Biochemist: The target is a RelE/StbE family addiction module toxin from Verrucomicrobiota: MDFKVIWTPRGLESLRSALEYVAERNPDAAARLGTAILRGVGRLEQFPHLGHVFHKLGRDDVREMPVRPYRVFYRVIEPQRVVYVLTVWHGARQEPDFQGDDIQ

The starting nanobody, numbered sequentially along its chain, is: QVQLVETGGGLVQAGGSLRLSCATSGFTGPILLRGWYRQAPGKERELVASIFDGGRTFYADSVKGRFTISRDNAKNTISLEMNSLKPDDTAVYYCNIQAFLPGGPENWGQGTQVTVSS

Computed backbone of the complex, before any changes:
């Protein structure tokens, strides 16, 4: 049975912000990036472990999946078969700080 | 089911105007981005104009100042006002919506032909 993928409010806003930033320079590149991210996240329904564990948190339920130059961070909740998309993050930036609510 | 239907294309002389319309239906959940694309013979499909859910608009450099994208959420339509048309604008025009639904659907209509004669 597939996992349900849910975008958090932070996740939704981060994707929109990333795409708007790219669109200021190249609207076509922004549209292609949006398609790539939405396709990659869609694969998490069947393959929630595609991304690598983000070990800096000292836990194994937060993962990252690259869609260059961005990193898509998500959390897998195995008992409920749910994936939460937490944030879309530019790879050159210092790594994101996750709030307790994001990872409870 | 998701449907996208483009209308308003046709033959027009250079310097003329056209208004394209896209009827959308069957989308559920949040919408990230609405766009107009075009594909000329032998070329890849390219973005012409986009409007984000927050209302910000973006345009390809080749159409900036001549084309205007708009939306009407009550009518579920996306429009492209095209002014000062050039022969290089000749293409099949498609609308598209990117939504946050799982399974990342790419939903394309059949497009509408725009032909600009010199």
């Amino acid at each position: 049975m597939d996992f349900k993928v849910i975008w958090t409010p932070r996740g939704l806003e981060s994707l929109r912000s990333a795409l708007e930033y790219v669109a200021e320079r190249n609207p076509d590149a922004a549209a292609r990036l949006g398609t790539a991210i939405l396709r990659g996240v869609g694969r998490l329904e069947q393959f929630p472990h595609l991304g690598h564990v983000f070990h800096k948190l000292g836990r194994d339920d937060v993962r990252e999946m690259p869609v260059r130059p961005y990193r898509v961070f998500y959390r897998v909740i195995e008992p409920q078969r749910v994936v939460y998309v937490l944030t879309v993050w530019h790879g050159a930036r210092q790594e994101p700080d996750f709030q307790g609510d994001d990872i409870q | 089911q998701v449907q996208l239907v483009e209308t308003g294309g046709g033959l027009v002389q250079a310097g003329g105007s056209l208004r394209l319309s896209c009827a959308t239906s069957g989308f559920t959940g949040p919408i990230l981005l609405r766009g107009w694309y075009r594909q000329a013979p032998g070329k890849e499909r390219e973005l012409v104009a986009s409007i984000f859910d927050g209302g910000r608009t973006f345009y390809a450099d080749s159409v900036k100042g001549r084309f205007t994208i708009s939306r009407d959420n009550a009518k579920n339509t996306i429009s492209l006002e095209m002014n000062s048309l050039k022969p290089d604008d000749t293409a099949v025009y498609y609308c598209n919506i990117q939504a946050f639904l799982p399974g990342g659907p790419e939903n394309w209509g059949q497009g509408t032909q725009v032909t600009v004669s010199s």

Structural biologist: All the structures and binding effects we discuss are computed predictions rather than measurements.

Biochemist: With Q98→V and A99→F in the binder's CDR3, is binding tightened or loosened?

Structural biologist: Greatly loosened, by the look of the prediction. Q98 lies against target G34 and hydrogen-bonds to T35 and the A31 backbone, which valine's side chain cannot do. Phenylalanine may also crowd the spot where A99 grazes target L38. This candidate has no reliable placement, so both explanations are inferences.

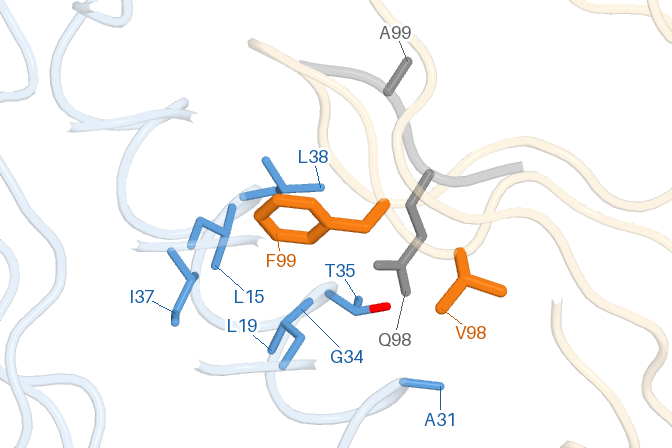
Q98→V and A99→F overlaid on the earlier pose near target A31, T35 and L38, with old side chains gray, new ones orange and target residues blue. Throughout, dashed lines are the polar contacts of just the one model drawn; a bond that most other predictions lack is treated as absent in the text.

Biochemist: Does pairing Q98→V with R56→Y in CDR2 impair binding?

Structural biologist: Yes, predicted binding is badly impaired, and no clear pose emerges. Besides giving up the glutamine's hydrogen bonds, this removes the arginine's salt bridges to target E20 and E24. Either loss could matter.

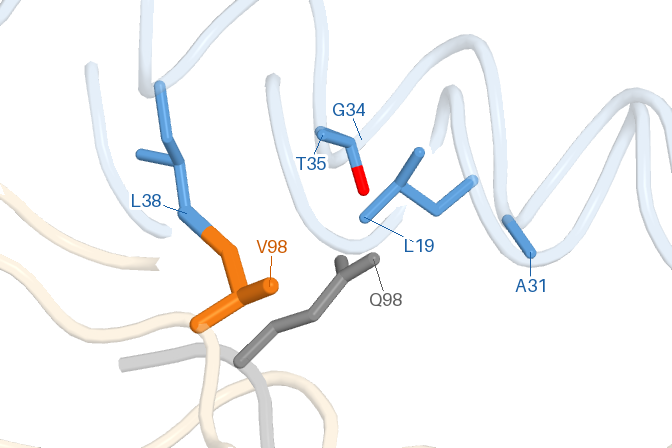
Q98→V beside target A31, G34 and T35.

Biochemist: Does a candidate with L33→E in CDR1 and G103→Y in CDR3 retain less affinity than the start?

Structural biologist: Yes, far less is predicted, and its position is uncertain. L33 rests on target A31, a nonpolar contact that probably suits a charge poorly. G103 has no steady partner, but tyrosine could restrict the loop's shape.

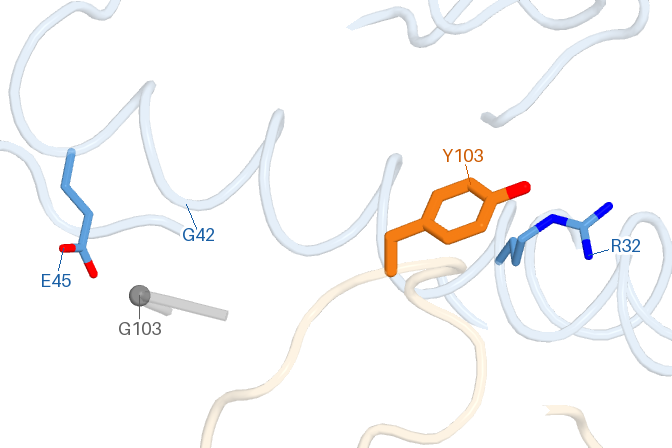
G103→Y overlaid on the earlier pose near target R32, G42 and E45.

Biochemist: If R56→H and CDR3's E106→G were the only differences, would binding remain the same?

Structural biologist: No, it is expected to fall sharply, with no dependable pose. Glycine cannot keep E106's salt bridge to target R39, and the shorter, mostly neutral histidine is probably a poor replacement for arginine beside target E20 and E24.

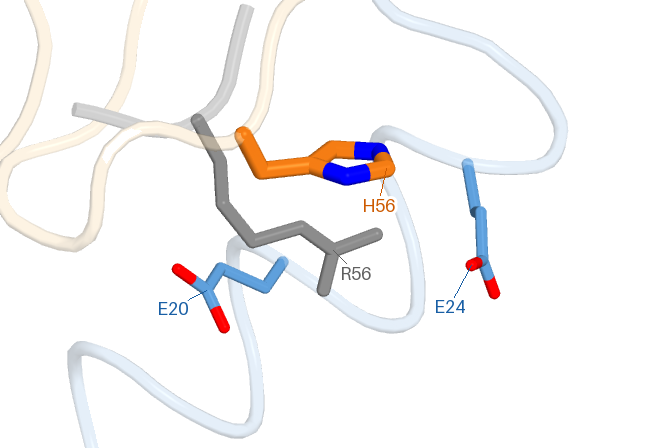
R56→H beside target E20 and E24.

Biochemist: Do F52→K in CDR2 and F100→L in CDR3 do anything to binding at all?

Structural biologist: Yes, they weaken predicted binding severely. F52 covers target L19, E20 and A23, while F100 meets target W7, L12 and L15. Losing nonpolar coverage may be the cost, but the complex is too uncertain to show where.

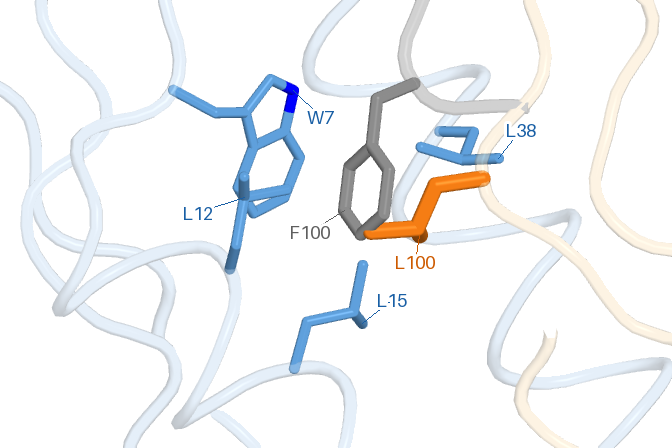
F100→L among target W7, L12 and L15.

Biochemist: With L32→N in CDR1 and A99→L, is binding tighter or looser?

Structural biologist: Much looser in the prediction, which finds no settled arrangement. L32 nestles against target L15, R16 and L19, a largely greasy patch that polar asparagine may suit badly. Leucine also adds bulk at binder position 99. The start remains the best design so far.

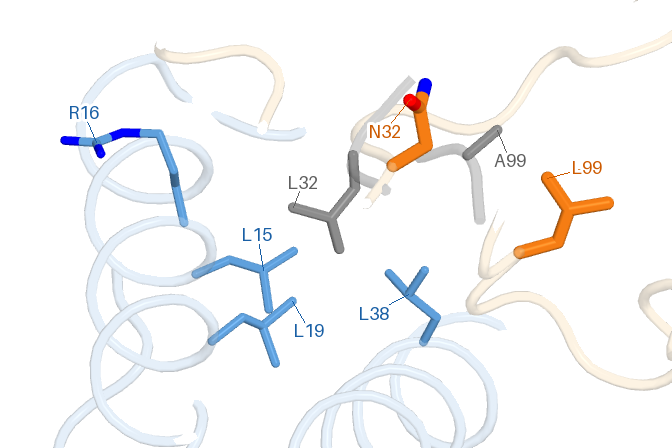
L32→N and A99→L near target L15, R16, L19 and L38.

Biochemist: Does F100→L with P105→V, also in CDR3, impair binding?

Structural biologist: No, it improves predicted binding, and both swaps are carried forward. L100 keeps target W7 and L12 but loses L15. Where P105 has no steady contact, valine reaches target T35 and L38, plausibly adding useful nonpolar surface. Since leucine is acceptable here, F52→K becomes the likelier culprit in the earlier pairing.

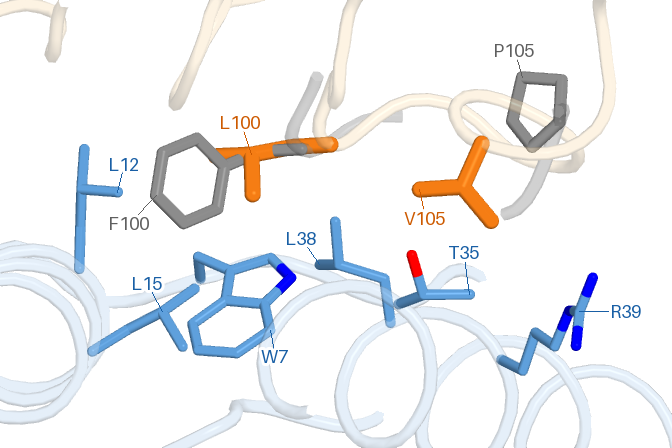
F100→L and P105→V near target W7, L12, T35 and L38.

Biochemist: Does a candidate with L33→F and CDR2's F58→Y retain less affinity than the best design so far?

Structural biologist: Yes, much less, as modelled. F33 still meets target A31, and Y58 keeps target A23, E24 and P27 but loses E20. Binder D53 gains a salt bridge to target R16, while binder L32 leaves that arginine, binder R56 loses its packing against target E20, and framework L47 loses its backbone hydrogen bond to target D28. The larger side chains may unsettle the fit.

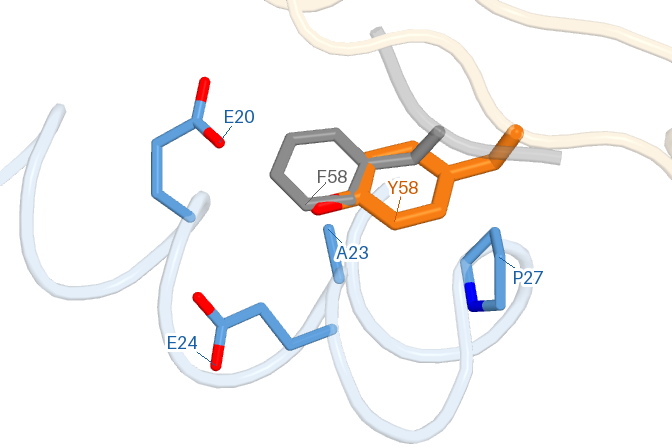
F58→Y beside target E20, A23, E24 and P27.

Biochemist: If CDR2's Y59→H and A99→R were the only changes, would binding stay the same?

Structural biologist: No, computed binding drops steeply, leaving no trustworthy pose. Y59 only brushes target P27, and A99 target L38, so lost contacts explain little. Phenylalanine, leucine and arginine at 99 all accompany large losses, hinting at limited room, though none is tested alone.

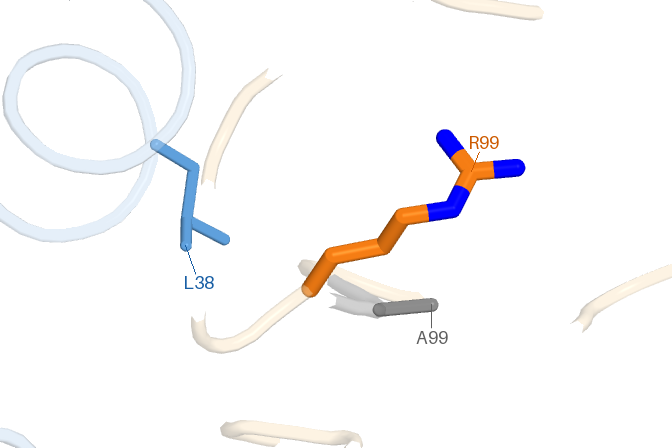
A99→R overlaid on the earlier pose beside target L38.

Biochemist: Do L33→M and CDR2's G54→T affect binding at all?

Structural biologist: Yes, they are predicted to strengthen it, and both are kept. M33 maintains the contact with target A31. Glycine hardly reaches target R16, whereas threonine lies against it and hydrogen-bonds to target E20. Binder D53 also gains a salt bridge to that arginine. These additions seem to outweigh the packing that binder L32, F52 and R56 lose with target L19, A23 and E20, respectively.

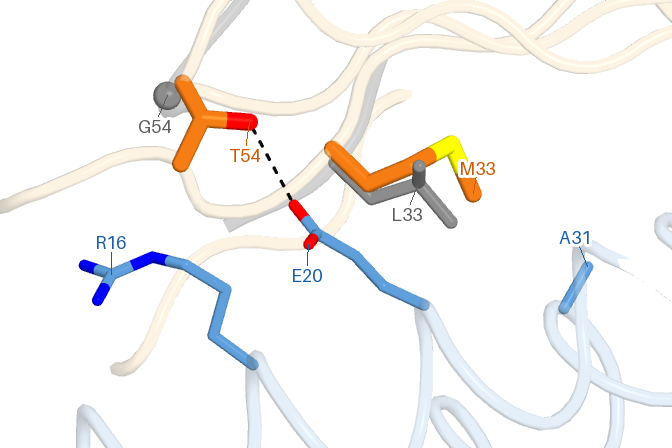
G54→T and L33→M near target R16, E20 and A31.

Biochemist: With Y59→G and Q98→E, is binding tightened or loosened?

Structural biologist: Loosened, going by the prediction. G59 skims target P27 much as tyrosine does. E98 keeps the hydrogen bond to target T35 but loses G34 and the bond to the A31 backbone, possibly because glutamate lacks glutamine's hydrogen-bond donor. Glycine might also make CDR2 floppier.

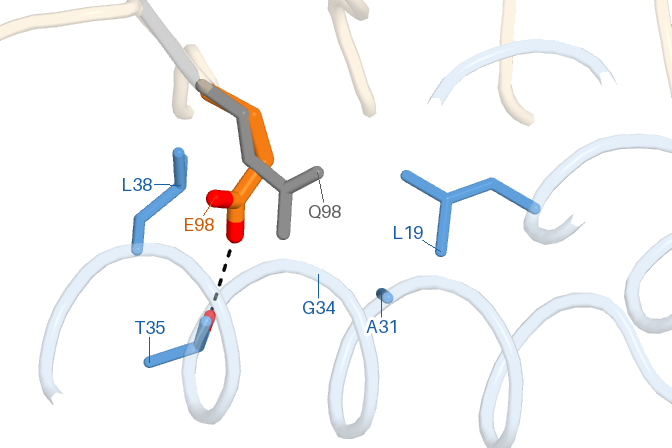
Q98→E beside target A31, G34 and T35.

Biochemist: Do F58→N, Q98→L and L100→Y together impair binding?

Structural biologist: No, predicted binding is left about the same. N58 keeps target A23 and P27 and hydrogen-bonds to the A23 backbone, but loses E20 and E24. L98 gives up glutamine's hydrogen bonds and sits against target G34 and L38. Y100 leaves target L12, spreads over V5, W7, L38, V41 and G42, and hydrogen-bonds to E45. Gains and losses may cancel, and the candidate is not adopted.

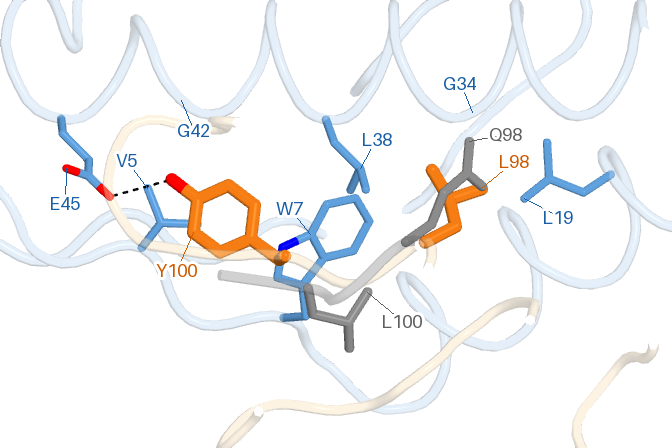
L100→Y and Q98→L near target V5, W7, G34, L38 and E45.

Biochemist: Does a candidate with Q98→L, A99→P and L100→K retain less affinity than the best design so far?

Structural biologist: No, it is predicted to hold more, and all three swaps go forward. L98 again trades hydrogen bonds for a nonpolar fit against target G34 and L38, and P99 presses on that leucine where alanine only grazes it. Binder P102 gains target V41 while leaving E45, and binder G103 forms a backbone-to-backbone hydrogen bond with target L38, so proline may be shaping the loop favorably.

There are apparent costs too. K100 keeps target L12 but loses W7 and sits near the like charge of R16, while binder M33 eases away from target A31.

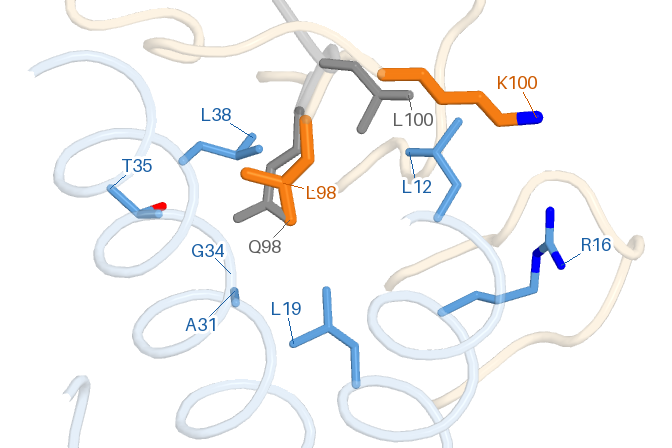
Q98→L and L100→K near target L12, R16, G34 and L38.

Biochemist: If D53→T in CDR2, with L101→I and P102→F in CDR3, were the only differences, would binding remain the same?

Structural biologist: No, a large decrease is predicted. T53 forfeits the salt bridge to target R16, and I101 loses leucine's faint contact with target W7 and L38. F102 meets target E45 instead of the nonpolar V5 and V41, and binder P99 comes off target L38. Charge pairing and loop fit both seem to suffer.

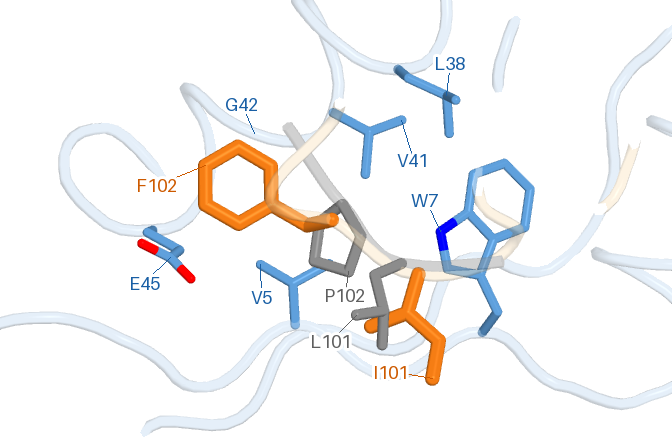
P102→F and L101→I near target V5, W7, V41 and E45.

Biochemist: Do L98→Y and G103→P do anything to binding?

Structural biologist: Yes, they weaken it in the model. Y98 keeps target G34 and L38, adds L15 and L19, and hydrogen-bonds to the G34 backbone. But proline has no backbone NH, and G103's bond to target L38 disappears. Framework R45 also loses its backbone hydrogen bond to target R32, and binder K100 leaves target L12. Those losses may outweigh tyrosine's wider reach.

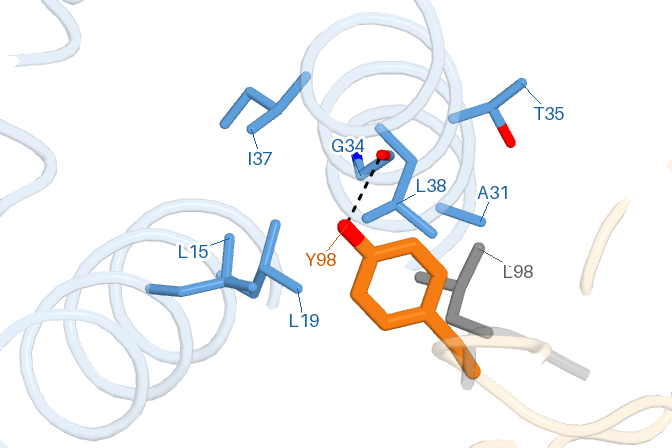
L98→Y among target L15, L19, G34 and L38.

Biochemist: With F52→K and P102→M, is binding tighter or looser?

Structural biologist: Far looser, as computed, with no convincing placement. The swaps remove the ring lying on target L19 and E20 and the proline against target V5 and V41. Both candidates with K52 fare badly, suggesting that the ring matters, although methionine could contribute here.

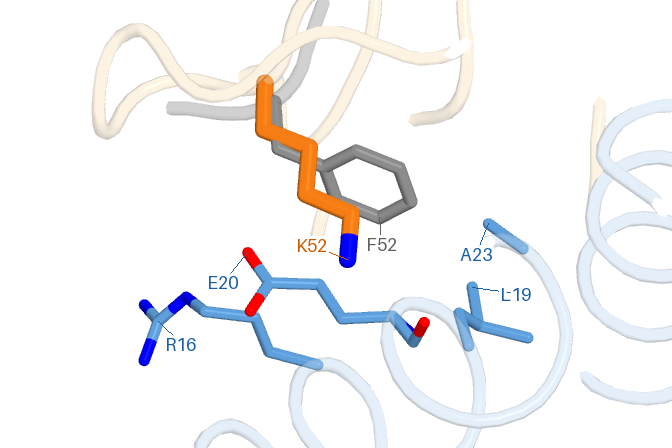
F52→K overlaid on the earlier pose near target R16, L19, E20 and A23.

Biochemist: Do L32→Q and M33→Y impair binding?

Structural biologist: Yes, predicted binding is heavily impaired, and the new contacts are uncertain. Like asparagine earlier, glutamine puts a polar group where leucine meets target L15 and R16. M33 has only a glancing contact with target A31, and tyrosine may be too bulky there. The effects cannot be separated.

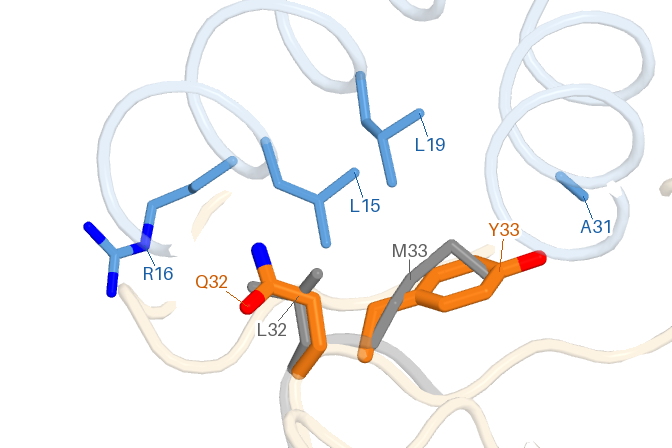
L32→Q and M33→Y overlaid on the earlier pose near target L15, R16, L19 and A31.

Biochemist: Which design is best overall?

Structural biologist: The one carrying L33→M, G54→T, Q98→L, A99→P, F100→K and P105→V, which is predicted to bind far better than the start and has a confidently modelled interface.

Its sequence is: QVQLVETGGGLVQAGGSLRLSCATSGFTGPILMRGWYRQAPGKERELVASIFDTGRTFYADSVKGRFTISRDNAKNTISLEMNSLKPDDTAVYYCNILPKLPGGVENWGQGTQVTVSS

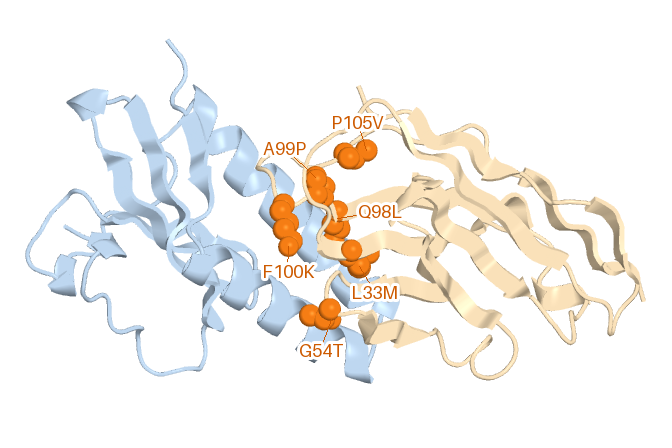
The whole final complex, with the target pale blue, the binder pale orange and side chains that differ from the start as orange spheres.

Biochemist: What does this target want from a binder?

Structural biologist: The predictions favor nonpolar coverage of its helices: binder L32 on target L15, F52 on target L19, F58 on target A23 and P27, and framework Y37 and L47 around target A31. In CDR3, they favor leucine at 98 and compact proline at 99 against target L38, proline at 102 on target V5 and V41, and glycine at 103 for its backbone hydrogen bond.

Around those patches, they favor matched polar partners. Binder D53, E44 and E106 pair with target R16, R32 and R39, respectively. Binder R56 pairs with target E20 and E24, and binder T54 hydrogen-bonds to the first of those glutamates. Binder position 100 appears to accept varied side chains.

They argue against giving the binder polar replacements at 32 or 52, charged or aromatic residues at 33, valine at 98 or bulk at 99, and against removing its salt bridges. Because every candidate combines swaps, each single-position preference remains an inference.